# Side-chain substitutions in a minibinder against an SRPBCC family protein

Target, an SRPBCC family protein from Actinomycetota (possibly a single domain): MEDKATILDSGNRWLVGAQIVINAPASEIFAIVSNPKMHPQIDGSKMVKGGITGPDHLKMGDTFYMRMSIGIPYVMRNKVVEYKHNEVIGWRPLARNIWRYELKPISANSTLVTQWMDGRNAPKLLMKREIRWAAKAIAKTLVNLKKIVERH

Starting binder, 73 residues: SKAEFIKELIEFQKEFFKYLLDLLAELLEEAIDGEDEEEAEEEAEEILKEIVENQREVIEDMAEKLEKLEEEE

The predicted pose of the binder on its target:
């Protein structure tokens, strides 16, 4: 049986996201999403390709570098701009958009996980491109995250 | 070697920078062709500033790593 993420309607074209229930404590999920070395394993966009440099446990203000590809290999610098331990982590890549995880405990061993691409304060020329693919990539990322977390 | 790997990443980053500049030019041409030219030009300037700052920081970090590796002879 396959679990699927729910694509959300935020009411704002520039705020795109999905959510899924993961049967694990928020702390376990947060440890994975806040570790850049785990990002290639959960990435649903197919753009995140390799290991990166940066802290294993991201905190507010940290910078990390992610190896990417869009047919051309490159390095993307990211900076953590939103952080609340075990609850929220968000980072800015090239522009002022934010990739954000939100974790809301349902029970001791179950968490509602939401991922957003928040482009409301970013240049809209770039965001027109990002919104075409982000929702599906987010939904896939959340499914991958659930599989990894629940596998142990 | 680690130094050779860093040199390769720098070359890829130069190609990515060229790609971003070409993409920005394309987006601007599309916006001018059918929409508010003044707003598109303002956004393009902002995007260019972000591209330059991002690429500068990435390349500077890679150059620092390369310099340290070459000093470890």
């Amino acid at each position: 049986m396959e679990d699927k993420a729910t694509i959300l309607d935020s009411g704002n074209r520039w705020l795109v996201g999905a959510q899924i229930v993961i049967n694990a404590p928020a702390s376990e999920i947060f440890a994975i999403v806040s570790n850049p070395k785990m990002h290639p394993q959960i990435d649903g966009s197919k753009m995140v390709k390799g290991g990166i440099t940066g802290p294993d446990h991201l905190k507010m203000g940290d910078t990390f570098y992610m190896r990417m590809s869009i047919g051309i290999p490159y390095v993307m610098r990211n900076k953590v701009v939103e952080y609340k331990h075990n609850e929220v982590i968000g980072w800015r890549p090239l522009a002022r958009n934010i990739w954000r995880y939100e974790l809301k405990p349902i029970s001791a061993n179950s968490t509602l996980v939401t991922q957003w691409m928040d482009g409301r304060n970013a240049p809209k020329l770039l965001m027109k491109r990002e919104i075409r693919w982000a929702a599906k990539a987010i939904a896939k990322t959340l499914v991958n995250l659930k599989k990894i977390v629940e596998r142990h | 070697s680690k130094a050779e790997f860093i040199k390769e990443l720098i070359e890829f980053q130069k190609e990515f920078f060229k790609y971003l500049l070409d993409l920005l030019a394309e987006l601007l041409e599309e916006a001018i062709d059918g929409e508010d030219e003044e707003e598109a030009e303002e956004e393009a300037e902002e995007i260019l500033k972000e591209i330059v700052e991002n690429q500068r920081e990435v390349i500077e970090d890679m150059a620092e790593k390369l310099e340290k590796l070459e000093e470890e002879e």

The target site comprised strand residues (Ile52, Thr53, Tyr65, Arg67, Pro73 to Arg77), loop residues (Ile70 to Ile72, Leu94 to Arg96, Pro123) and helical residues (Lys124 to Leu126, Lys128, Arg129). All structures and binding outcomes described here were computed, and none was measured. Each round modified the baseline, the best design up to that point, and was compared with it. The starting binder had no reliable pose.

## Helix 1 and the start of helix 2

In round 1, Phe16Tyr/Ala40Leu left predicted binding about unchanged and was not kept. Tyr16, in helix 1, lay against target Ile70 and Tyr74, while Leu40, in helix 2, found no consistent partner.

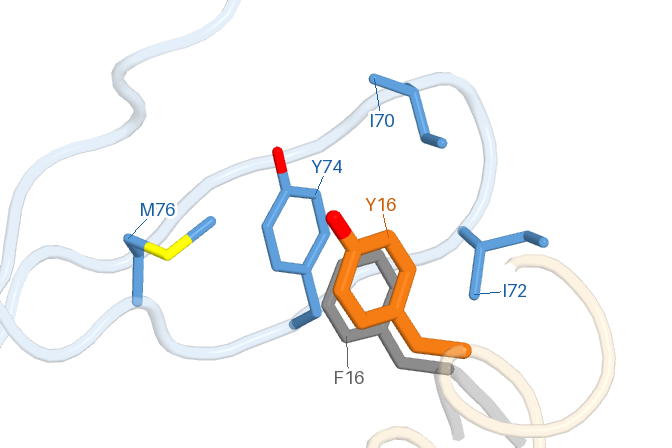
Phe16Tyr with target Ile70, Ile72, Tyr74 and Met76; old side chains are gray, new ones orange and target residues blue. Here and below, any dashes link polar atoms that lie close in one sampled model; the description keeps to bonds found in a majority of the models.

Glu43Asp, in round 2, came out ahead in the prediction and became the baseline. Asp43, in helix 2, rested on target Pro123 and Leu125 and hydrogen-bonded to the backbone of Lys124 and Leu125. Carboxylates often cap exposed amides at the start of a helix, and the shorter side chain may have suited that geometry.

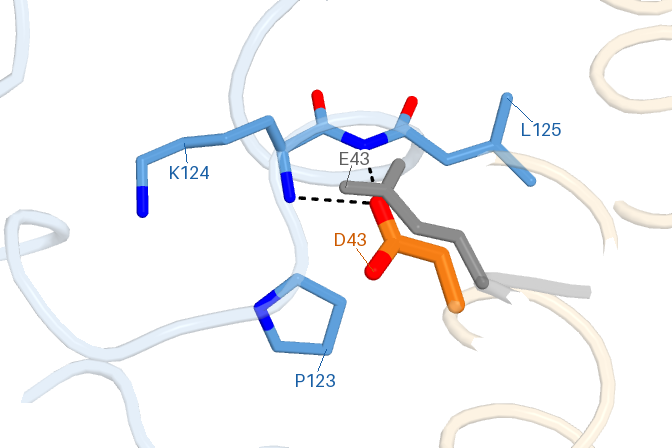
Glu43Asp with target Pro123, Lys124 and Leu125.

Round 3, Ala40Pro/Val58Ile, made no appreciable difference to the prediction and was set aside. Position 40 lost a faint contact with target Leu125, and position 58, further along helix 2, traded target Tyr65 for Arg77 while keeping Val75. Gains elsewhere, including a salt bridge from binder Glu50 to target Arg96, were perhaps offset by Asp43 losing target Pro123 and its bond to Lys124.

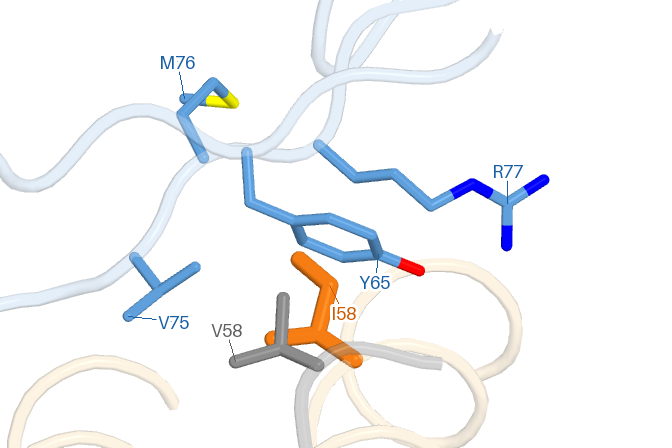
Val58Ile with target Tyr65, Val75, Met76 and Arg77.

## Contacts with the target's strands and loops

Ala40Met/Glu50Gln/Asn54Glu, in round 4, was expected to reduce affinity and was discarded. No reliable pose remained. In helix 2, Glu50 and Asn54 had both touched target Leu94, and Asn54 had bonded to the backbone of Arg77. Glutamate lacks asparagine's hydrogen-bond donor, a possible but untested cause.

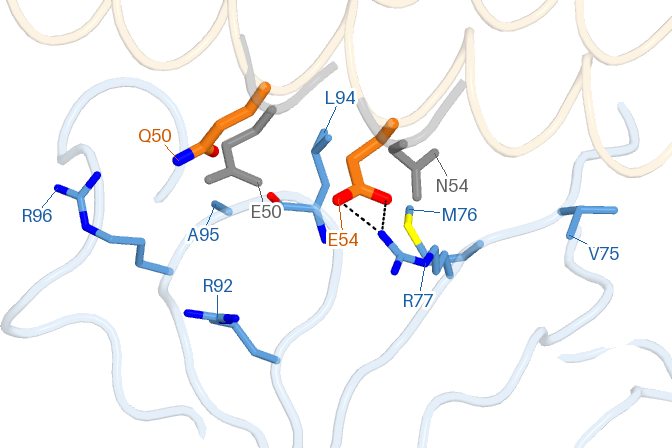
Asn54Glu and Glu50Gln with target Val75 to Arg77, Arg92 and Leu94 to Arg96.

Round 5, Phe16Ile/Glu26Gln/Lys65Gly, fell far behind in the prediction and was dropped. The binder no longer docked convincingly. Its Phe16 had covered target Tyr74 and Met76, its Glu26 had grazed Arg129, and its Lys65 had leaned on Ile52. Glycine removes that last contact and tends to weaken helices, although the three effects could not be separated.

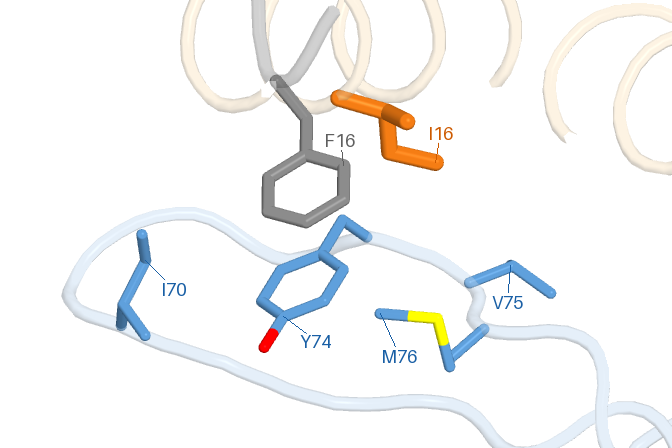
Phe16Ile, laid onto the earlier design's pose, with target Ile70, Tyr74, Val75 and Met76.

Ala40Val alone, in round 6, came out behind in the prediction and was not retained. The pose became uncertain, although Ala40 had only brushed target Leu125, so the contacts offered little explanation.

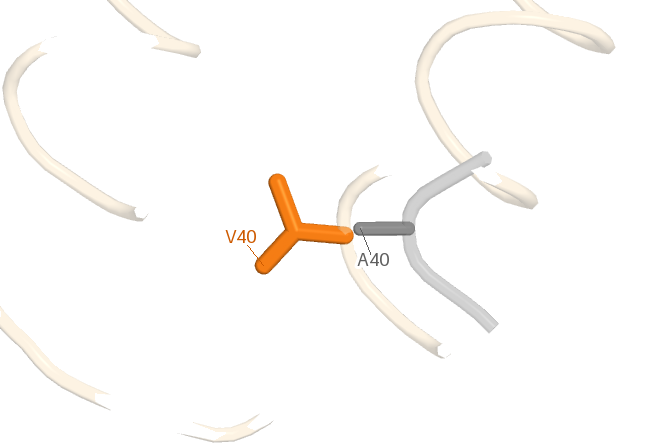
Ala40Val, with no target residue near enough to be drawn.

In round 7, Leu23Ser/Glu46Asp/Glu50Gln was expected to reduce affinity, leaving the baseline in place. No dependable pose emerged. Leu23, in helix 1, had been marginal to target Arg129, but Glu46, in helix 2, had paired with Arg96 and touched Pro123. Aspartate may have been too short for that salt bridge, though Gln50, shared with round 4, was also a suspect.

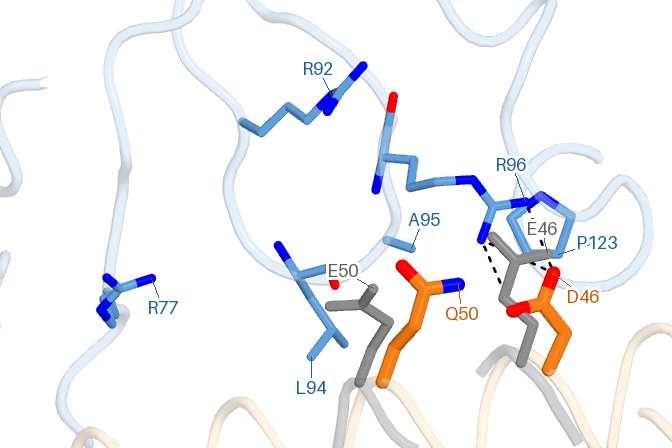
Glu50Gln and Glu46Asp with target Arg77, Arg92, Leu94 to Arg96 and Pro123.

A large predicted loss followed Glu30Val/Ile51Val/Asn54Asp in round 8, and the variant was abandoned. Its placement was unresolved. Binder Glu30 had made no lasting contact, whereas Ile51 and Asn54 had both met target Leu94. Valine shortened one of those side chains, and aspartate, like glutamate earlier, removed the amide at position 54, which may have been needed at the target backbone.

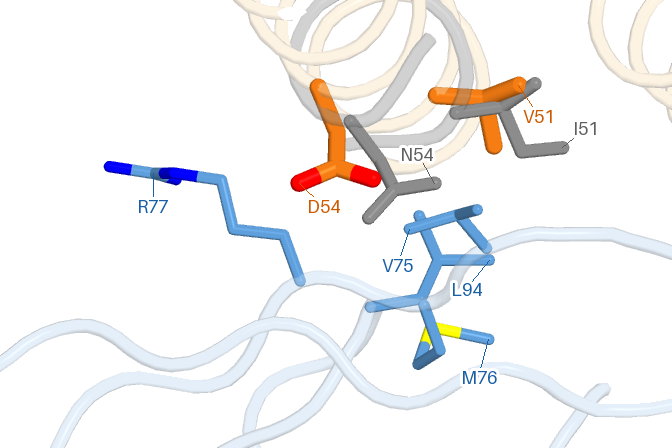
Asn54Asp and Ile51Val with target Val75, Met76, Arg77 and Leu94.

Round 9, Glu50Leu/Glu73Gln, was expected to enhance affinity and was carried forward. Binder position 50 shifted from target Leu94 to Ala95, and binder Leu27 gained target Leu126. Leucine plausibly suited this nonpolar patch better than a carboxylate. The binder's terminal residue 73 stayed clear of the target, but its contribution was not tested separately.

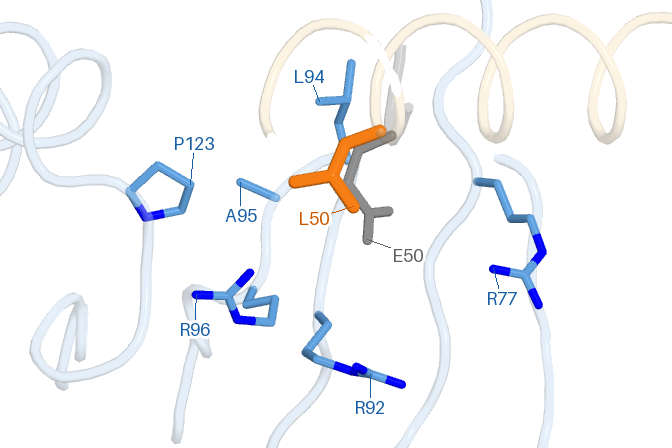
Glu50Leu with target Arg77, Arg92, Leu94 to Arg96 and Pro123.

## The target's Leu125 and Leu126 patch

Leu23Tyr/Leu27Ile/Ile47Phe, in round 10, came out far behind in the prediction and was rejected. It had no credible pose. Binder Leu27 and Ile47, one from each helix, had converged on target Leu125 and Leu126, with Ile47 also on Pro123 and Leu23 at the fringe near Arg129. Altered branching and added aromatic bulk may have disrupted a close fit.

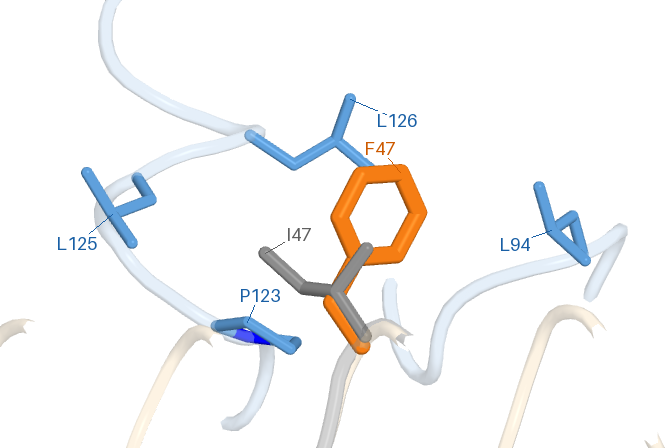
Ile47Phe with target Leu94, Pro123, Leu125 and Leu126.

## Both helices along the target's strands

In round 11, Phe12Gln was expected to reduce affinity and was not adopted. This helix 1 position still touched target Pro73, and binder Leu9 and Val58 even gained target Val75 and Arg77, respectively. Aromatic rings stack well on proline, so the quality of that contact may have declined.

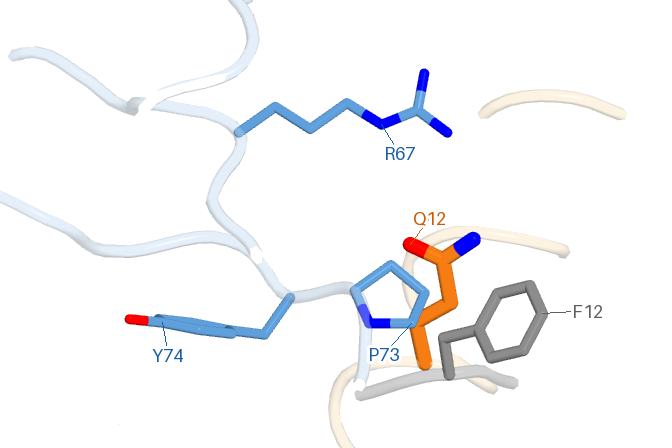
Phe12Gln with target Arg67, Pro73 and Tyr74.

Phe5Trp/Glu57Ile, in round 12, finished level with the baseline in the prediction and was not kept. In helix 1, Trp5 only skimmed target Arg67, where phenylalanine had sat firmly. In helix 2, Ile57 preserved glutamate's contact with target Arg77. Opposing effects may have cancelled.

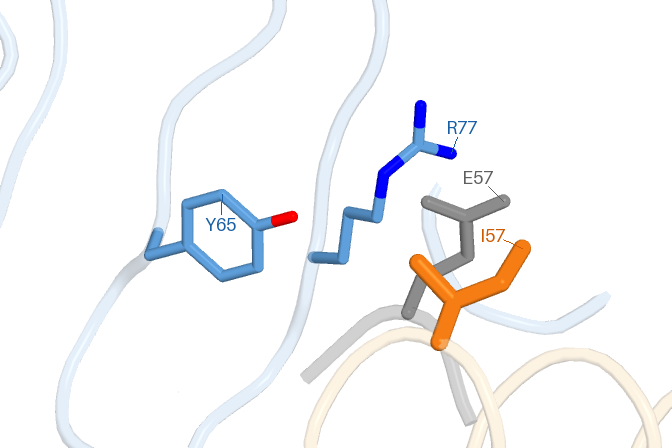
Glu57Ile with target Tyr65 and Arg77.

Round 13, Gly34Glu/Glu57Leu/Met62Leu, came out ahead in the prediction and replaced the baseline. Leu57 stayed on target Arg77, whose aliphatic stem can support a nonpolar partner. Leu62, also in helix 2, settled onto target Val75, which methionine had scarcely reached. Glu34 made no stable contact but could have steadied the end of helix 1. Any of the three might have contributed.

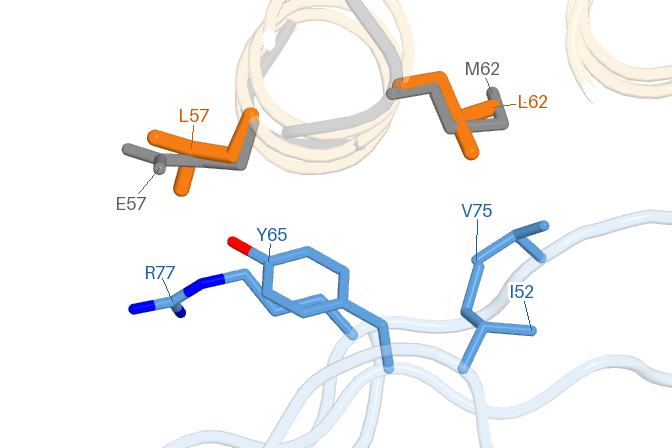
Glu57Leu and Met62Leu with target Ile52, Tyr65, Val75 and Arg77.

With Phe12Gln/Asp36Glu in round 14, expected affinity was essentially unchanged, and the baseline stood. Gln12 again met target Pro73, while binder Phe16 lost target Ile70. Glu36, in the binder's connecting loop, formed a salt bridge with target Lys128 that aspartate had not. This may have compensated for Gln12, although the baseline had also changed since round 11.

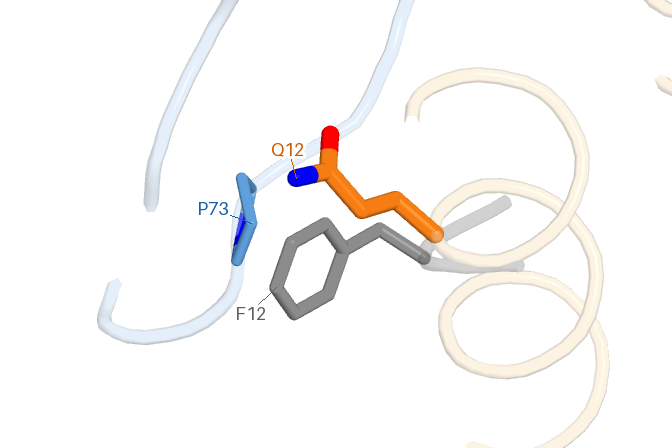
Phe12Gln with target Pro73.

## Helix 1 at the target's Ile70 loop

Glu15Asp/Phe16Ala, in round 15, was expected to enhance affinity and became the baseline. Binder position 15 remained marginal to target Ile72. Position 16 kept target Tyr74 and exchanged Ile70 for Ile72. Binder Leu9 gained target Ile52, Gln13 gained Tyr74, and Tyr19 bonded to the backbone of Ile70, although Leu27 lost Leu126. Removing the ring may have let helix 1 seat more closely.

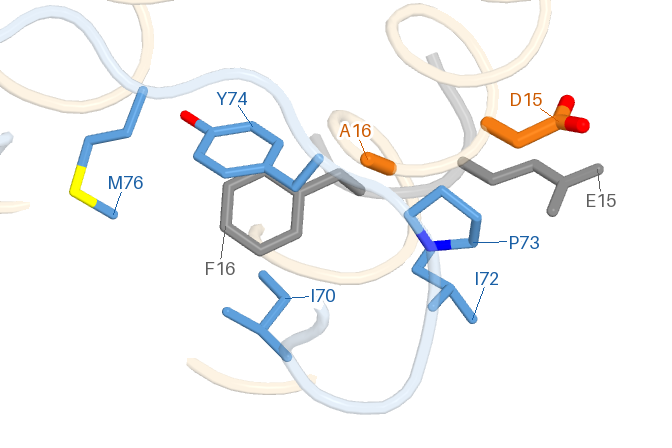
Phe16Ala and Glu15Asp with target Ile70, Ile72, Pro73, Tyr74 and Met76.

In round 16, Lys14His/Ala16Phe/Leu28Ile came out behind in the prediction and was discarded. Binder position 14 stayed off the target and position 28 remained peripheral to target Leu125. Phe16 lay on target Tyr74 and Met76, and the new contacts of binder Leu9, Gln13 and Tyr19 disappeared. Salt bridges from binder Glu26 and Glu30 to target Arg129, and Leu27's return to Leu126, did not make up the deficit. The reversal supported a benefit from alanine at position 16 without isolating it.

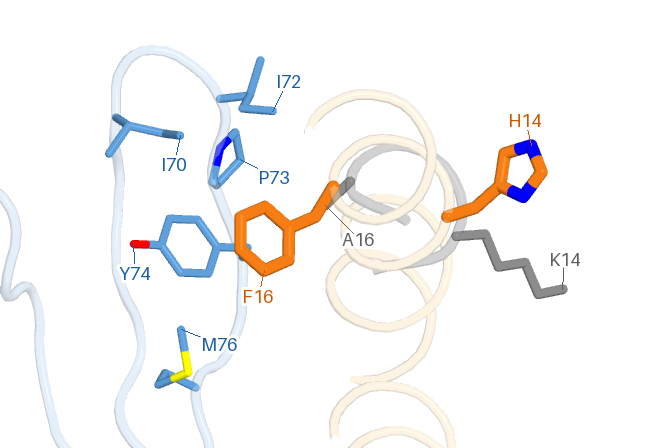
Ala16Phe and Lys14His with target Ile70, Ile72, Pro73, Tyr74 and Met76.

## Acidic residues of helix 2

Round 17, Glu46Gly/Asp61Met, was expected to reduce affinity sharply and was not retained. No well-defined pose survived. Binder Glu46 had bridged to target Arg96 and touched Pro123, while Asp61 had hydrogen-bonded to Thr53 and lain against Tyr65. Neither replacement could reproduce those polar interactions, and glycine may also have loosened the helix.

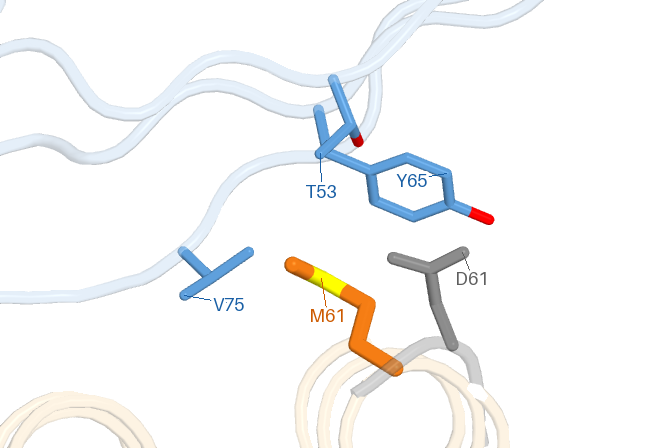
Asp61Met with target Thr53, Tyr65 and Val75.

## The final interface

The best design, from round 15, came out far ahead of the start in the prediction and had a confidently modelled interface. It carried Glu15Asp/Phe16Ala/Gly34Glu/Glu43Asp/Glu50Leu/Glu57Leu/Met62Leu/Glu73Gln.

Final sequence: SKAEFIKELIEFQKDAFKYLLDLLAELLEEAIDEEDEEEAEEDAEEILKLIVENQRLVIEDLAEKLEKLEEEQ

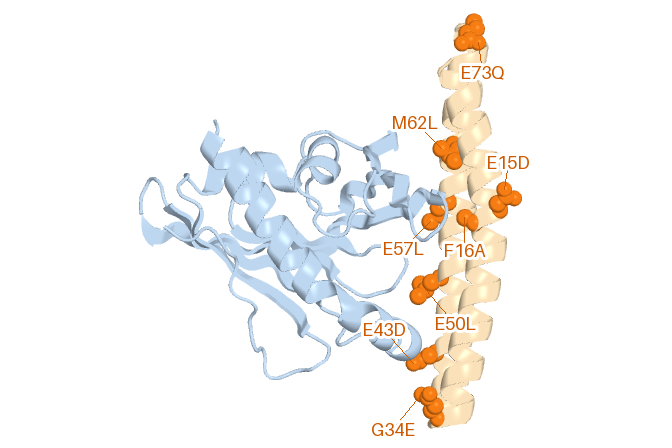
The final complex, with the target in pale blue, the binder in pale orange and side chains differing from the start as orange spheres.

The predictions favored a mostly nonpolar binding face with polar anchors on helix 2. Binder Asp43, the only substitution to come out ahead on its own, engaged the backbone of target Lys124 and Leu125. Binder Glu46 paired with target Arg96, Asp61 bonded to Thr53, and Asn54 bonded to Tyr74 and the backbone of Val75 and Arg77.

Aliphatic side chains were favored around these anchors: binder Leu27 and Ile47 at target Leu125, Leu50 and Ile51 at Ala95 and Leu94, Leu57 at Arg77, Val58 at Tyr65 and Val75, and Leu62 finally at Ile52. On helix 1, the predictions favored an aromatic Phe12 against target Pro73 and a small Ala16 against Ile72 and Tyr74, with neighboring Gln13 and Tyr19 reaching the target backbone.

They disfavored valine at binder position 40. On evidence from combined substitutions only, they also argued against acids at 54, a shortened side chain at 46, glutamine at 50, aromatic bulk at 47, methionine at 61 and glycine within helix 2.